Fitting a Helical Minibinder to Ribosomal RNA Large Subunit Methyltransferase H

This site on ribosomal RNA large subunit methyltransferase H posed a problem of mixed chemistry. Its helices placed aromatic and aliphatic side chains close to charged ones, so a binder had to cover nonpolar surface without stranding charges away from water. Structures and binding outcomes alike were computed, and none was measured.

Target sequence: MKILLLSFTRSEEKYIVEGVTEFEKRIKKYNSFETKIIKAKAESNSTEQLKAEAKLLEQYFASDSIVVLMDEQGKQFTSKKFSDFLQSKMNTGIKNLVFVIGGAYGFSDEIKKKANDLISLSPLTFPHQLAKLIFCEQLYRAFTILKGEKYHHQ

Starting binder: GEEEEERREMEQRVREDAELFELYKRILKKYAEENPEEVSDEVLEAMEEQILEMFQWILEQAEEAAQ

Co-folded model of the target and the binder:
Amino acid sequence: MKILLLSFTRSEEKYIVEGVTEFEKRIKKYNSFETKIIKAKAESNSTEQLKAEAKLLEQYFASDSIVVLMDEQGKQFTSKKFSDFLQSKMNTGIKNLVFVIGGAYGFSDEIKKKANDLISLSPLTFPHQLAKLIFCEQLYRAFTILKGEKYHHQ
Amino acid sequence: GEEEEERREMEQRVREDAELFELYKRILKKYAEENPEEVSDEVLEAMEEQILEMFQWILEQAEEAAQ
């Protein structure tokens, strides 16, 4: 299963990028993982911004992909539930699992309806500059939970 | 044997996770110090909770490796 993290966040401090890179290296020991920044043109208002972002996301709604939106109003997942979610997707033989961190205005209703899942890994809104780092930490933790469960079941 | 190899692997992972945990903690602290207007008391508490959970996980792994 290939995991892709999409983000609309444009600027990140160098020390944050270094942290994300280190988590990426650690995650890659468990599963294929890539991050990608999607650059949307800044628009004058939220409606046009969300429309532009939705258009850029269309290519990722392929039939062989599962698209998961990271949304504060999504299903609240603990680290354990997130690990179970990943295991479930691996067991079904899904080829591509795509997570999306939205821009400043979140997601359009159209995108929310098209997505396979909306989830939240925290009940709080973290600063967008930290969102990718926090997601990578949670993804790494989920894989370590799955690895620990394997050891305990042997 | 196989049991000793598993123990060495666990000990190495514990060291690597401890380094990663310290890096993560430093980044969160630096961001909060530089951007106090973006880090509310609730966000700071959530960040501290994540750090504590990660620290507890590492300690549990270290105890297992020492056995």
């Amino acid at each position: 299963m290939k995991i892709l993290l999409l983000s609309f966040t444009r600027s990140e401090e160098k020390y944050i990028v270094e942290g994300v890179t280190e988590f990426e290296k650690r995650i890659k020991k468990y599963n294929s993982f890539e991050t990608k920044i999607i650059k949307a043109k800044a628009e004058s208002n939220s409606t046009e911004q969300l429309k532009a972002e939705a258009k850029l996301l269309e290519q990722y709604f392929a039939s062989d992909s599962i698209v998961v939106l990271m949304d504060e109003q999504g299903k609240q997942f603990t680290s354990k539930k997130f690990s179970d979610f990943l295991q479930s997707k691996m067991n079904t033989g899904i080829k591509n699992l795509v997570f999306v961190i939205g821009g400043a205005y979140g997601f359009s209703d159209e995108i929310k309806k098209k997505a396979n899942d909306l989830i939240s890994l925290s009940p709080l809104t973290f600063p967008h500059q930290l969102a990718k780092l926090i997601f990578c930490e949670q993804l790494y933790r989920a894989f370590t939970i799955l690895k620990g469960e394997k050891y305990h079941h042997q | 044997g196989e049991e000793e190899e598993e123990r060495r692997e666990m000990e190495q992972r514990v060291r690597e996770d401890a380094e990663l945990f310290e890096l993560y903690k430093r980044i969160l602290k630096k961001y909060a110090e530089e951007n106090p207007e973006e880090v509310s008391d609730e966000v700071l508490e959530a960040m501290e909770e994540q750090i504590l959970e990660m620290f507890q996980w590492i300690l549990e792994q270290a105890e297992e490796a020492a056995q």

The 67-residue binder met the target with two helices, the first supplying most of the contacts. The starting sequence served as the initial working design, and each variant was made from the working design of the moment and compared with it.

Following D17L, the binder was predicted to bind more weakly. D17, on its first helix, had formed a salt bridge with the target's R26 and had both hydrogen-bonded to and packed against the target's Y140. Leucine, with no polar group to offer, lay against the target's E22 in a different binding pose. The aspartate was kept.

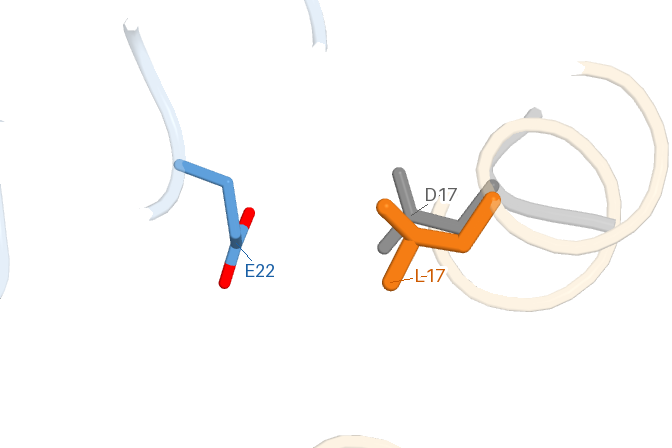
D17L near the target's E22, with the old binder laid onto the new pose, the old side chain in gray, the new one in orange and target residues in blue. In every panel, a dashed line is a polar contact in that particular model; the text follows the consensus of the predictions, so the two can differ.

The predicted affinity of the E19K variant came out about even with the working design. Neither side chain at this first-helix position made steady contact with the target, which probably explained why a reversal of charge mattered so little. The change was not adopted.

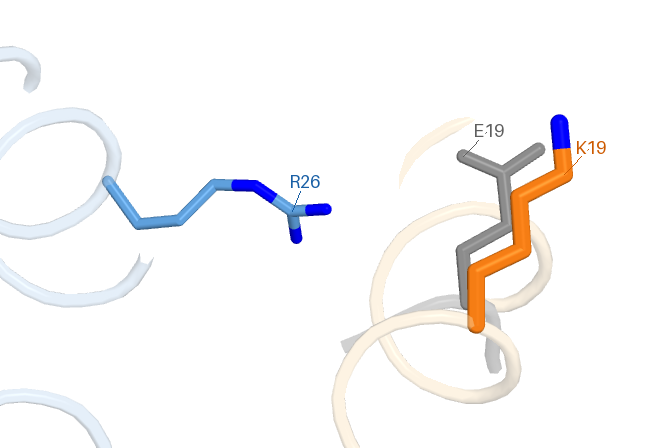
E19K with the target's R26.

The E16M form was modelled as gripping the target far less tightly. The binder's E16 had made a salt bridge with the target's K29 and a backbone hydrogen bond with its R26, whereas methionine only grazed its E22. An acid appeared to suit this basic patch much better than an uncharged chain, and E16 stayed.

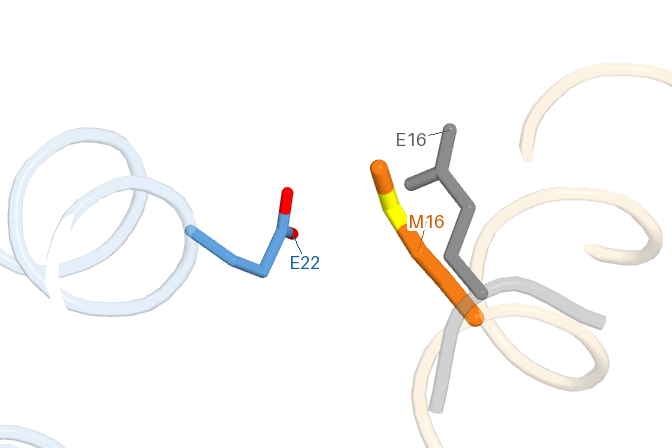
E16M near the target's E22, with the old binder laid onto the new pose.

The E42D variant's computed affinity stayed roughly level. On the binder's second helix, glutamate had only brushed the target's L124, while the shorter aspartate packed against it. The charge was preserved and the closer contact brought no evident gain, so the change was set aside.

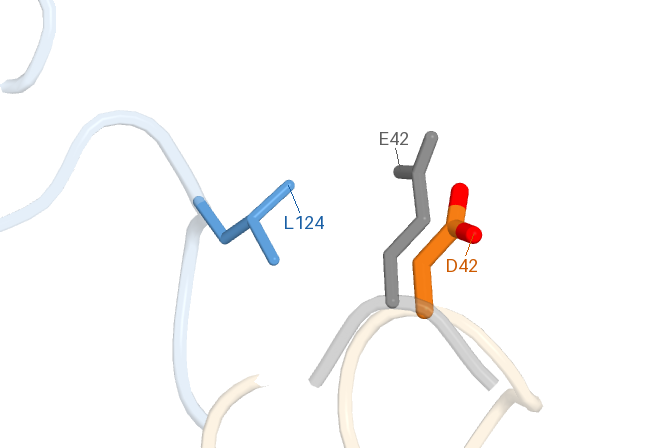
E42D beside the target's L124.

Computationally, the binder carrying D17I bound unfavorably compared with the working design. Isoleucine lost the aspartate's links to the target's R26 and Y140, found no steady replacement, and left the binder in a different pose. As with leucine, a hydrocarbon seemed a poor match for these polar partners, and it was rejected.

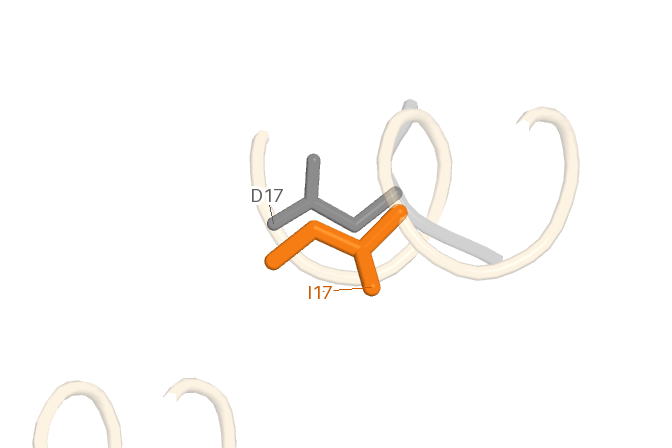
D17I, with the old binder laid onto the new pose and no target residue close enough to be drawn.

Predicted binding after E34K/M54F improved. At the end of the binder's first helix, E34 had scarcely reached the target's Y15, but lysine formed a salt bridge with the target's E13. On the second helix, M54 had lain against the target's F23, whereas phenylalanine packed on its R141, T144 and I145. The binder's F21 also gained contact with the target's E137 and Y140, and its M47 with I134, although its E53 lost a salt bridge to R141. Charge pairing and broader packing could both have helped, but neither change was tested alone. This variant became the working design.

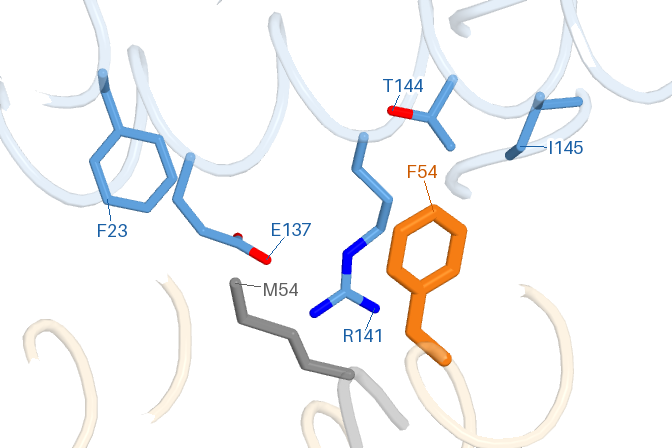
M54F among the target's F23, E137, R141, T144 and I145.

With D17N, the binder was expected to bind more weakly. Asparagine, similar in shape to aspartate but neutral, kept the hydrogen bond to the target's Y140 and lost the salt bridge to its R26. The pose shifted, and the binder's F21 left the target's E137 and Y140, though its E53 regained R141. The charge seemed to help seat the first helix, and D17 was retained.

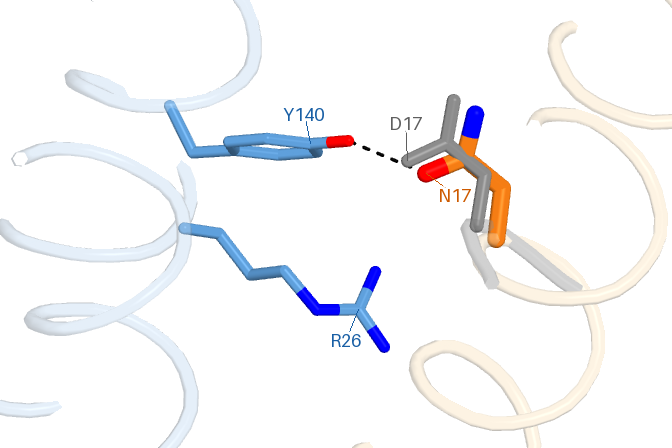
D17N with the target's R26 and Y140.

The F21D variant came out behind in predicted affinity. The binder's F21 had rested against the target's E137 and Y140, while aspartate made no steady contact. The binder's D17 also lost its salt bridge, and its I58 lost contact with the target's T144. Removing a ring and placing an acid near a target glutamate could each have been costly. The change was discarded.

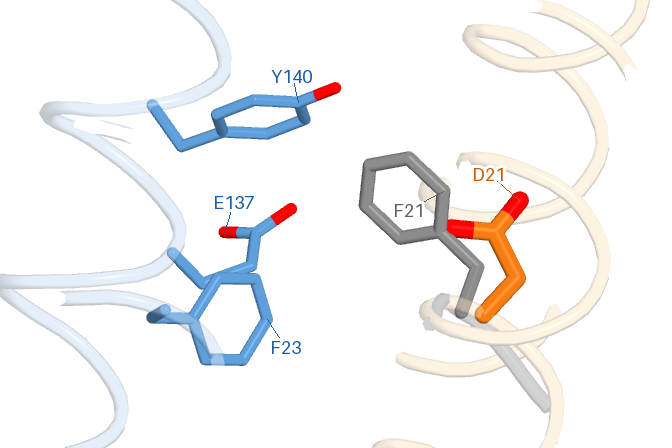
F21D with the target's F23, E137 and Y140.

The Y24L form was predicted to hold the target much less tightly. Midway along the binder's first helix, Y24 had packed against the target's F23, L133 and E137. Leucine touched the same residues, although the binder's F21 lost the target's Y140. Contacts alone hardly explained so large a drop; perhaps leucine could not fill the space as a broad, flat ring did. Tyrosine stayed.

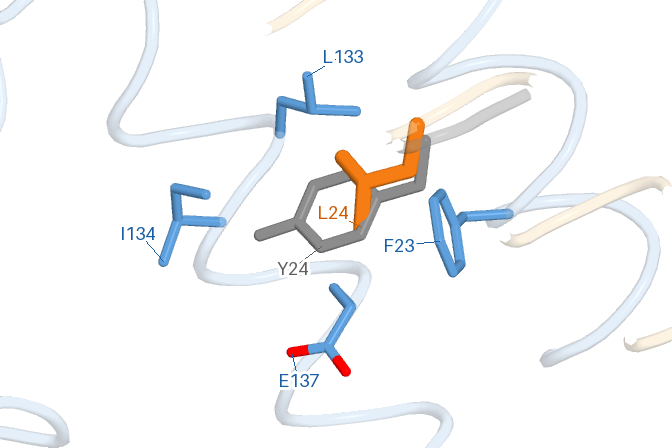
Y24L among the target's F23, L133, I134 and E137.

The Y24R variant's modelled affinity sank far below that of the working design. Arginine still touched the target's F23 and E137 and formed a salt bridge with the latter, but it lost L133. The binder's F21 and V39 also lost their packing. The ion pair evidently could not repay the loss of the ring in partly nonpolar surroundings, and the change was dropped.

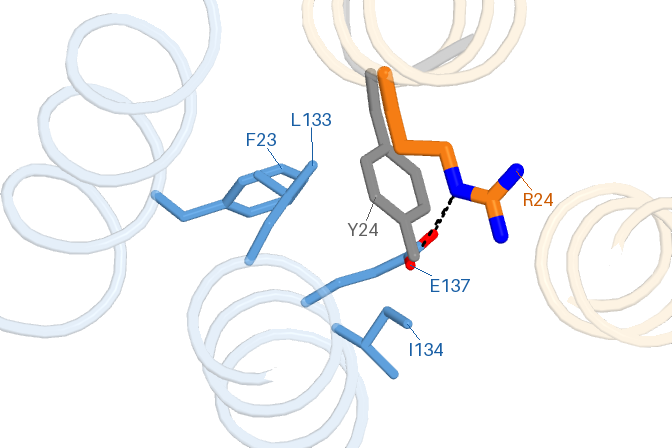
Y24R among the target's F23, L133, I134 and E137.

In the calculations, the binder carrying E16H/I27H bound very unfavorably. Its E16 had engaged the target's R26 and K29, and its I27 the target's Y15, I16 and L133. The variant could not be placed reliably, so its contacts were unknown. Losing the acid, as in E16M, or putting a polar ring on a nonpolar patch could have been responsible. Neither change was kept.

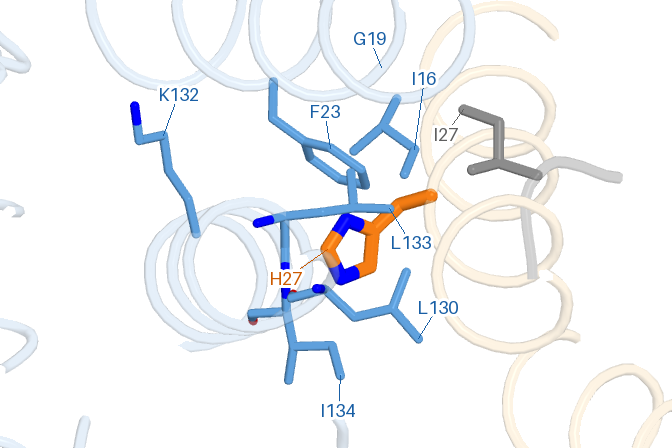
I27H laid onto the earlier design's pose, near target residues including I16, F23, L130 and L133.

Predicted binding after F54Y/I58L remained comparable. On the binder's second helix, tyrosine kept the packing on the target's R141 and T144 and hydrogen-bonded to T144, but lost I145. Leucine gave up the contact that I58 had made with T144, while the binder's W57 reached the target's G148. Gains and losses may have cancelled, and the working design stood.

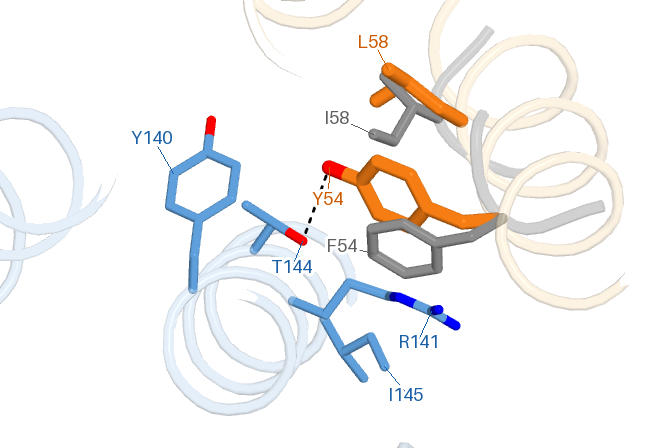
F54Y/I58L with the target's Y140, R141, T144 and I145.

Following D17Y/I27T, the binder was computed to bind more weakly. Its new tyrosine hydrogen-bonded to the target's Y30 and packed on Y140 and T144, but lacked the aspartate's bridge to R26. Threonine touched the target's Y15, I16 and L133 as isoleucine had, though with a smaller, more polar side chain. The binder's W57 and E64 also lost contacts. Either change could have caused the decline, and both were rejected.

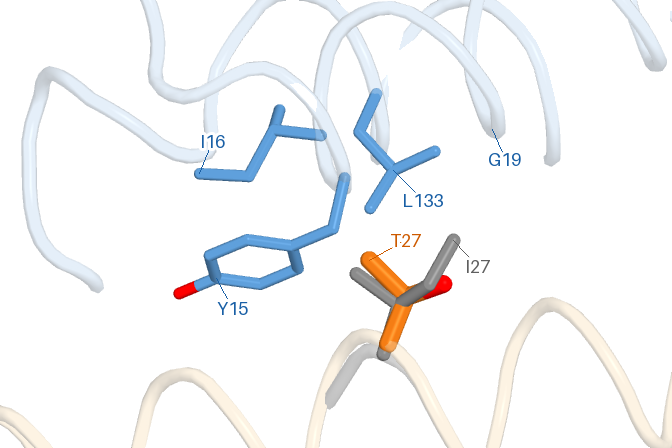
I27T with the target's Y15, I16, G19 and L133.

The predicted affinity of Y24D/Y31L came out far behind. The binder lost both the ring that met the target's F23, L133 and E137 and the ring that met its I16, P127, Q129 and L130. No trustworthy pose emerged. Since other replacements of Y24 had been very costly alone, the result said little about Y31 itself. Both tyrosines were retained.

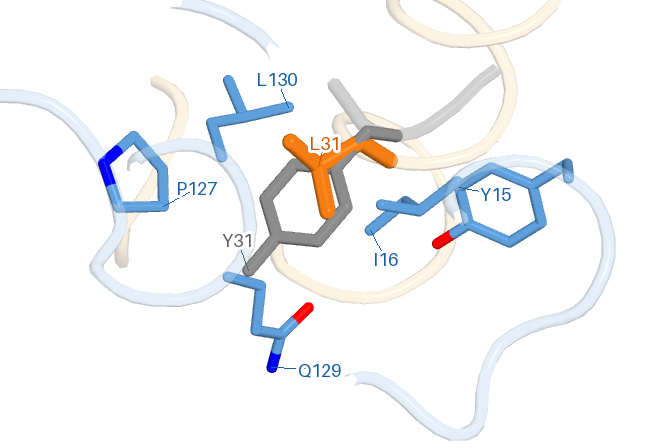
Y31L with the target's Y15, I16, P127, Q129 and L130.

The Y24K form was expected to grip the target far less tightly. Lysine packed and formed a salt bridge with the target's E137, but left its F23 and L133. The pose shifted, the binder's E19 replaced D17 as partner to the target's R26, and its F21 lost contact. As with arginine, charge seemed no substitute for the ring, and the change was discarded.

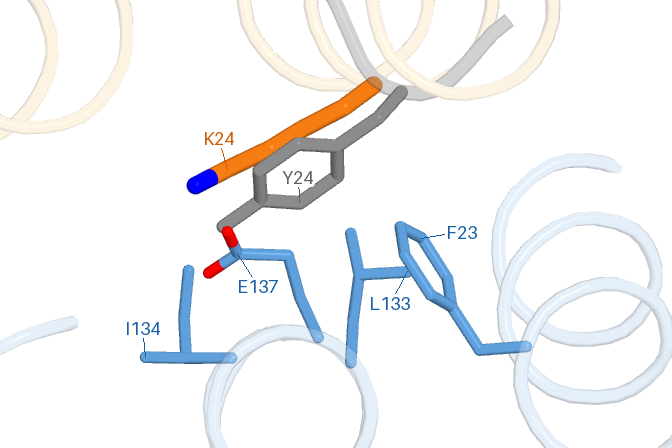
Y24K among the target's F23, L133, I134 and E137.

The L52E variant's predicted affinity rose above that of the working design. Neither leucine nor glutamate at this second-helix position touched the target steadily, so the contacts did not explain the gain. Glutamate may simply have suited a position away from the interface better. The change was carried forward into a new working design.

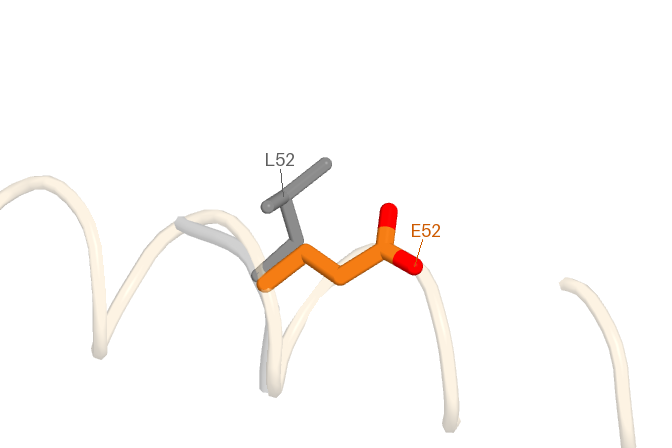
L52E, with no target residue close enough to be drawn.

Computationally, the binder carrying D17N/V43I bound comparably to this working design. Asparagine again kept the hydrogen bond to the target's Y140 without the bridge to R26, and isoleucine, like the binder's V43, only skimmed the target's L124. D17N had been unfavorable earlier, but V43I and L52E were now both present, and the contacts did not show why the penalty had faded. The salt bridge thus seemed useful without being indispensable. The pair was not adopted.

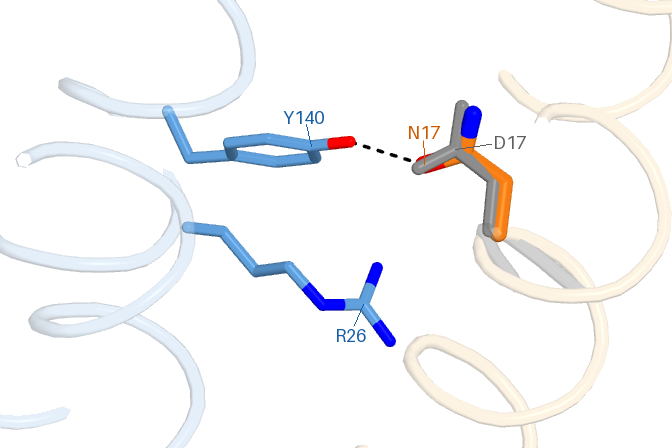
D17N with the target's R26 and Y140.

Modelled binding after L28F/N35H deteriorated. On the binder's first helix, L28 had lightly touched the target's L130, whereas phenylalanine packed on its F126, L130 and I134. In the binder's loop, histidine hydrogen-bonded to the target's E13, where N35 had had no steady partner. The binder's V43 and I51 gained contacts too. These additions did not explain the decline, though crowding was possible, and neither change was kept.

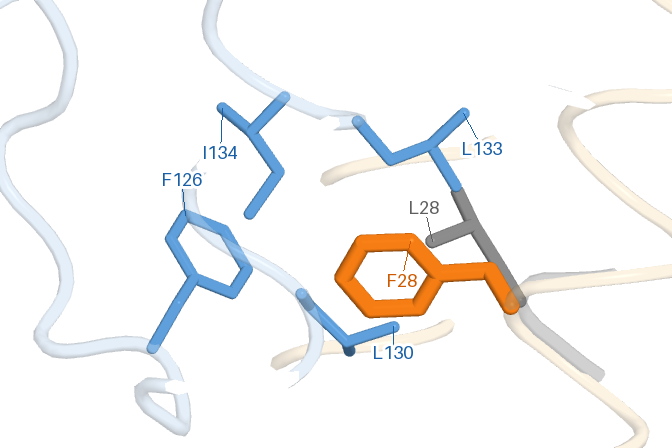
L28F among the target's F126, L130, L133 and I134.

With M10L, the binder was predicted to bind about as strongly as before. Both side chains, early in its first helix, made only glancing contact with the target's Y151, so exchanging one nonpolar residue for another probably altered little. Methionine remained.

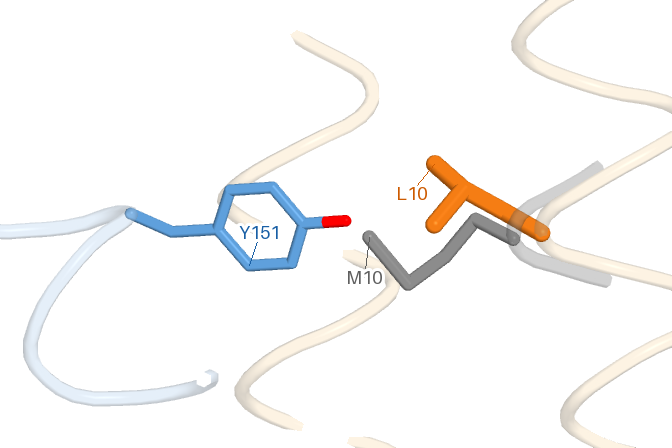
M10L beside the target's Y151.

The best design overall therefore carried E34K/L52E/M54F. Its interface was modelled with confidence, and it was predicted to bind far better than the starting binder.

Final binder: GEEEEERREMEQRVREDAELFELYKRILKKYAEKNPEEVSDEVLEAMEEQIEEFFQWILEQAEEAAQ

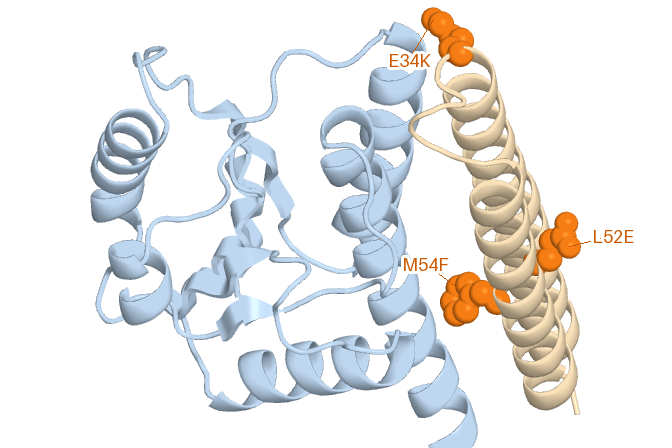
The whole final complex, with the target in pale blue, the binder in pale orange and the side chains that differ from the start as orange spheres.

The predictions favored a binder with a nonpolar and aromatic face, flanked by well-placed charges. The clearest preference was for tyrosine at binder position 24, against the target's F23, L133 and E137, with the binder's F21 alongside on E137 and Y140. The binder's L20, I27 and Y31 extended this face, although they were not tested singly. Acids were favored at binder positions 16 and 17, by the target's R26 and K29, with D17 also bonding to Y140. Lysine at binder position 34, opposite the target's E13, and an aromatic ring at 54, against its R141 and T144, were supported as a pair, while glutamate at 52 helped without direct contact.

The predictions argued against aliphatic or charged replacements for the binder's Y24, even those that formed a salt bridge, against nonpolar side chains at 16 or 17, and against an acid at 21. Extra contacts alone did not ensure better predicted binding, and the changes tried at the binder's peripheral positions 10, 19 and 42 made little difference.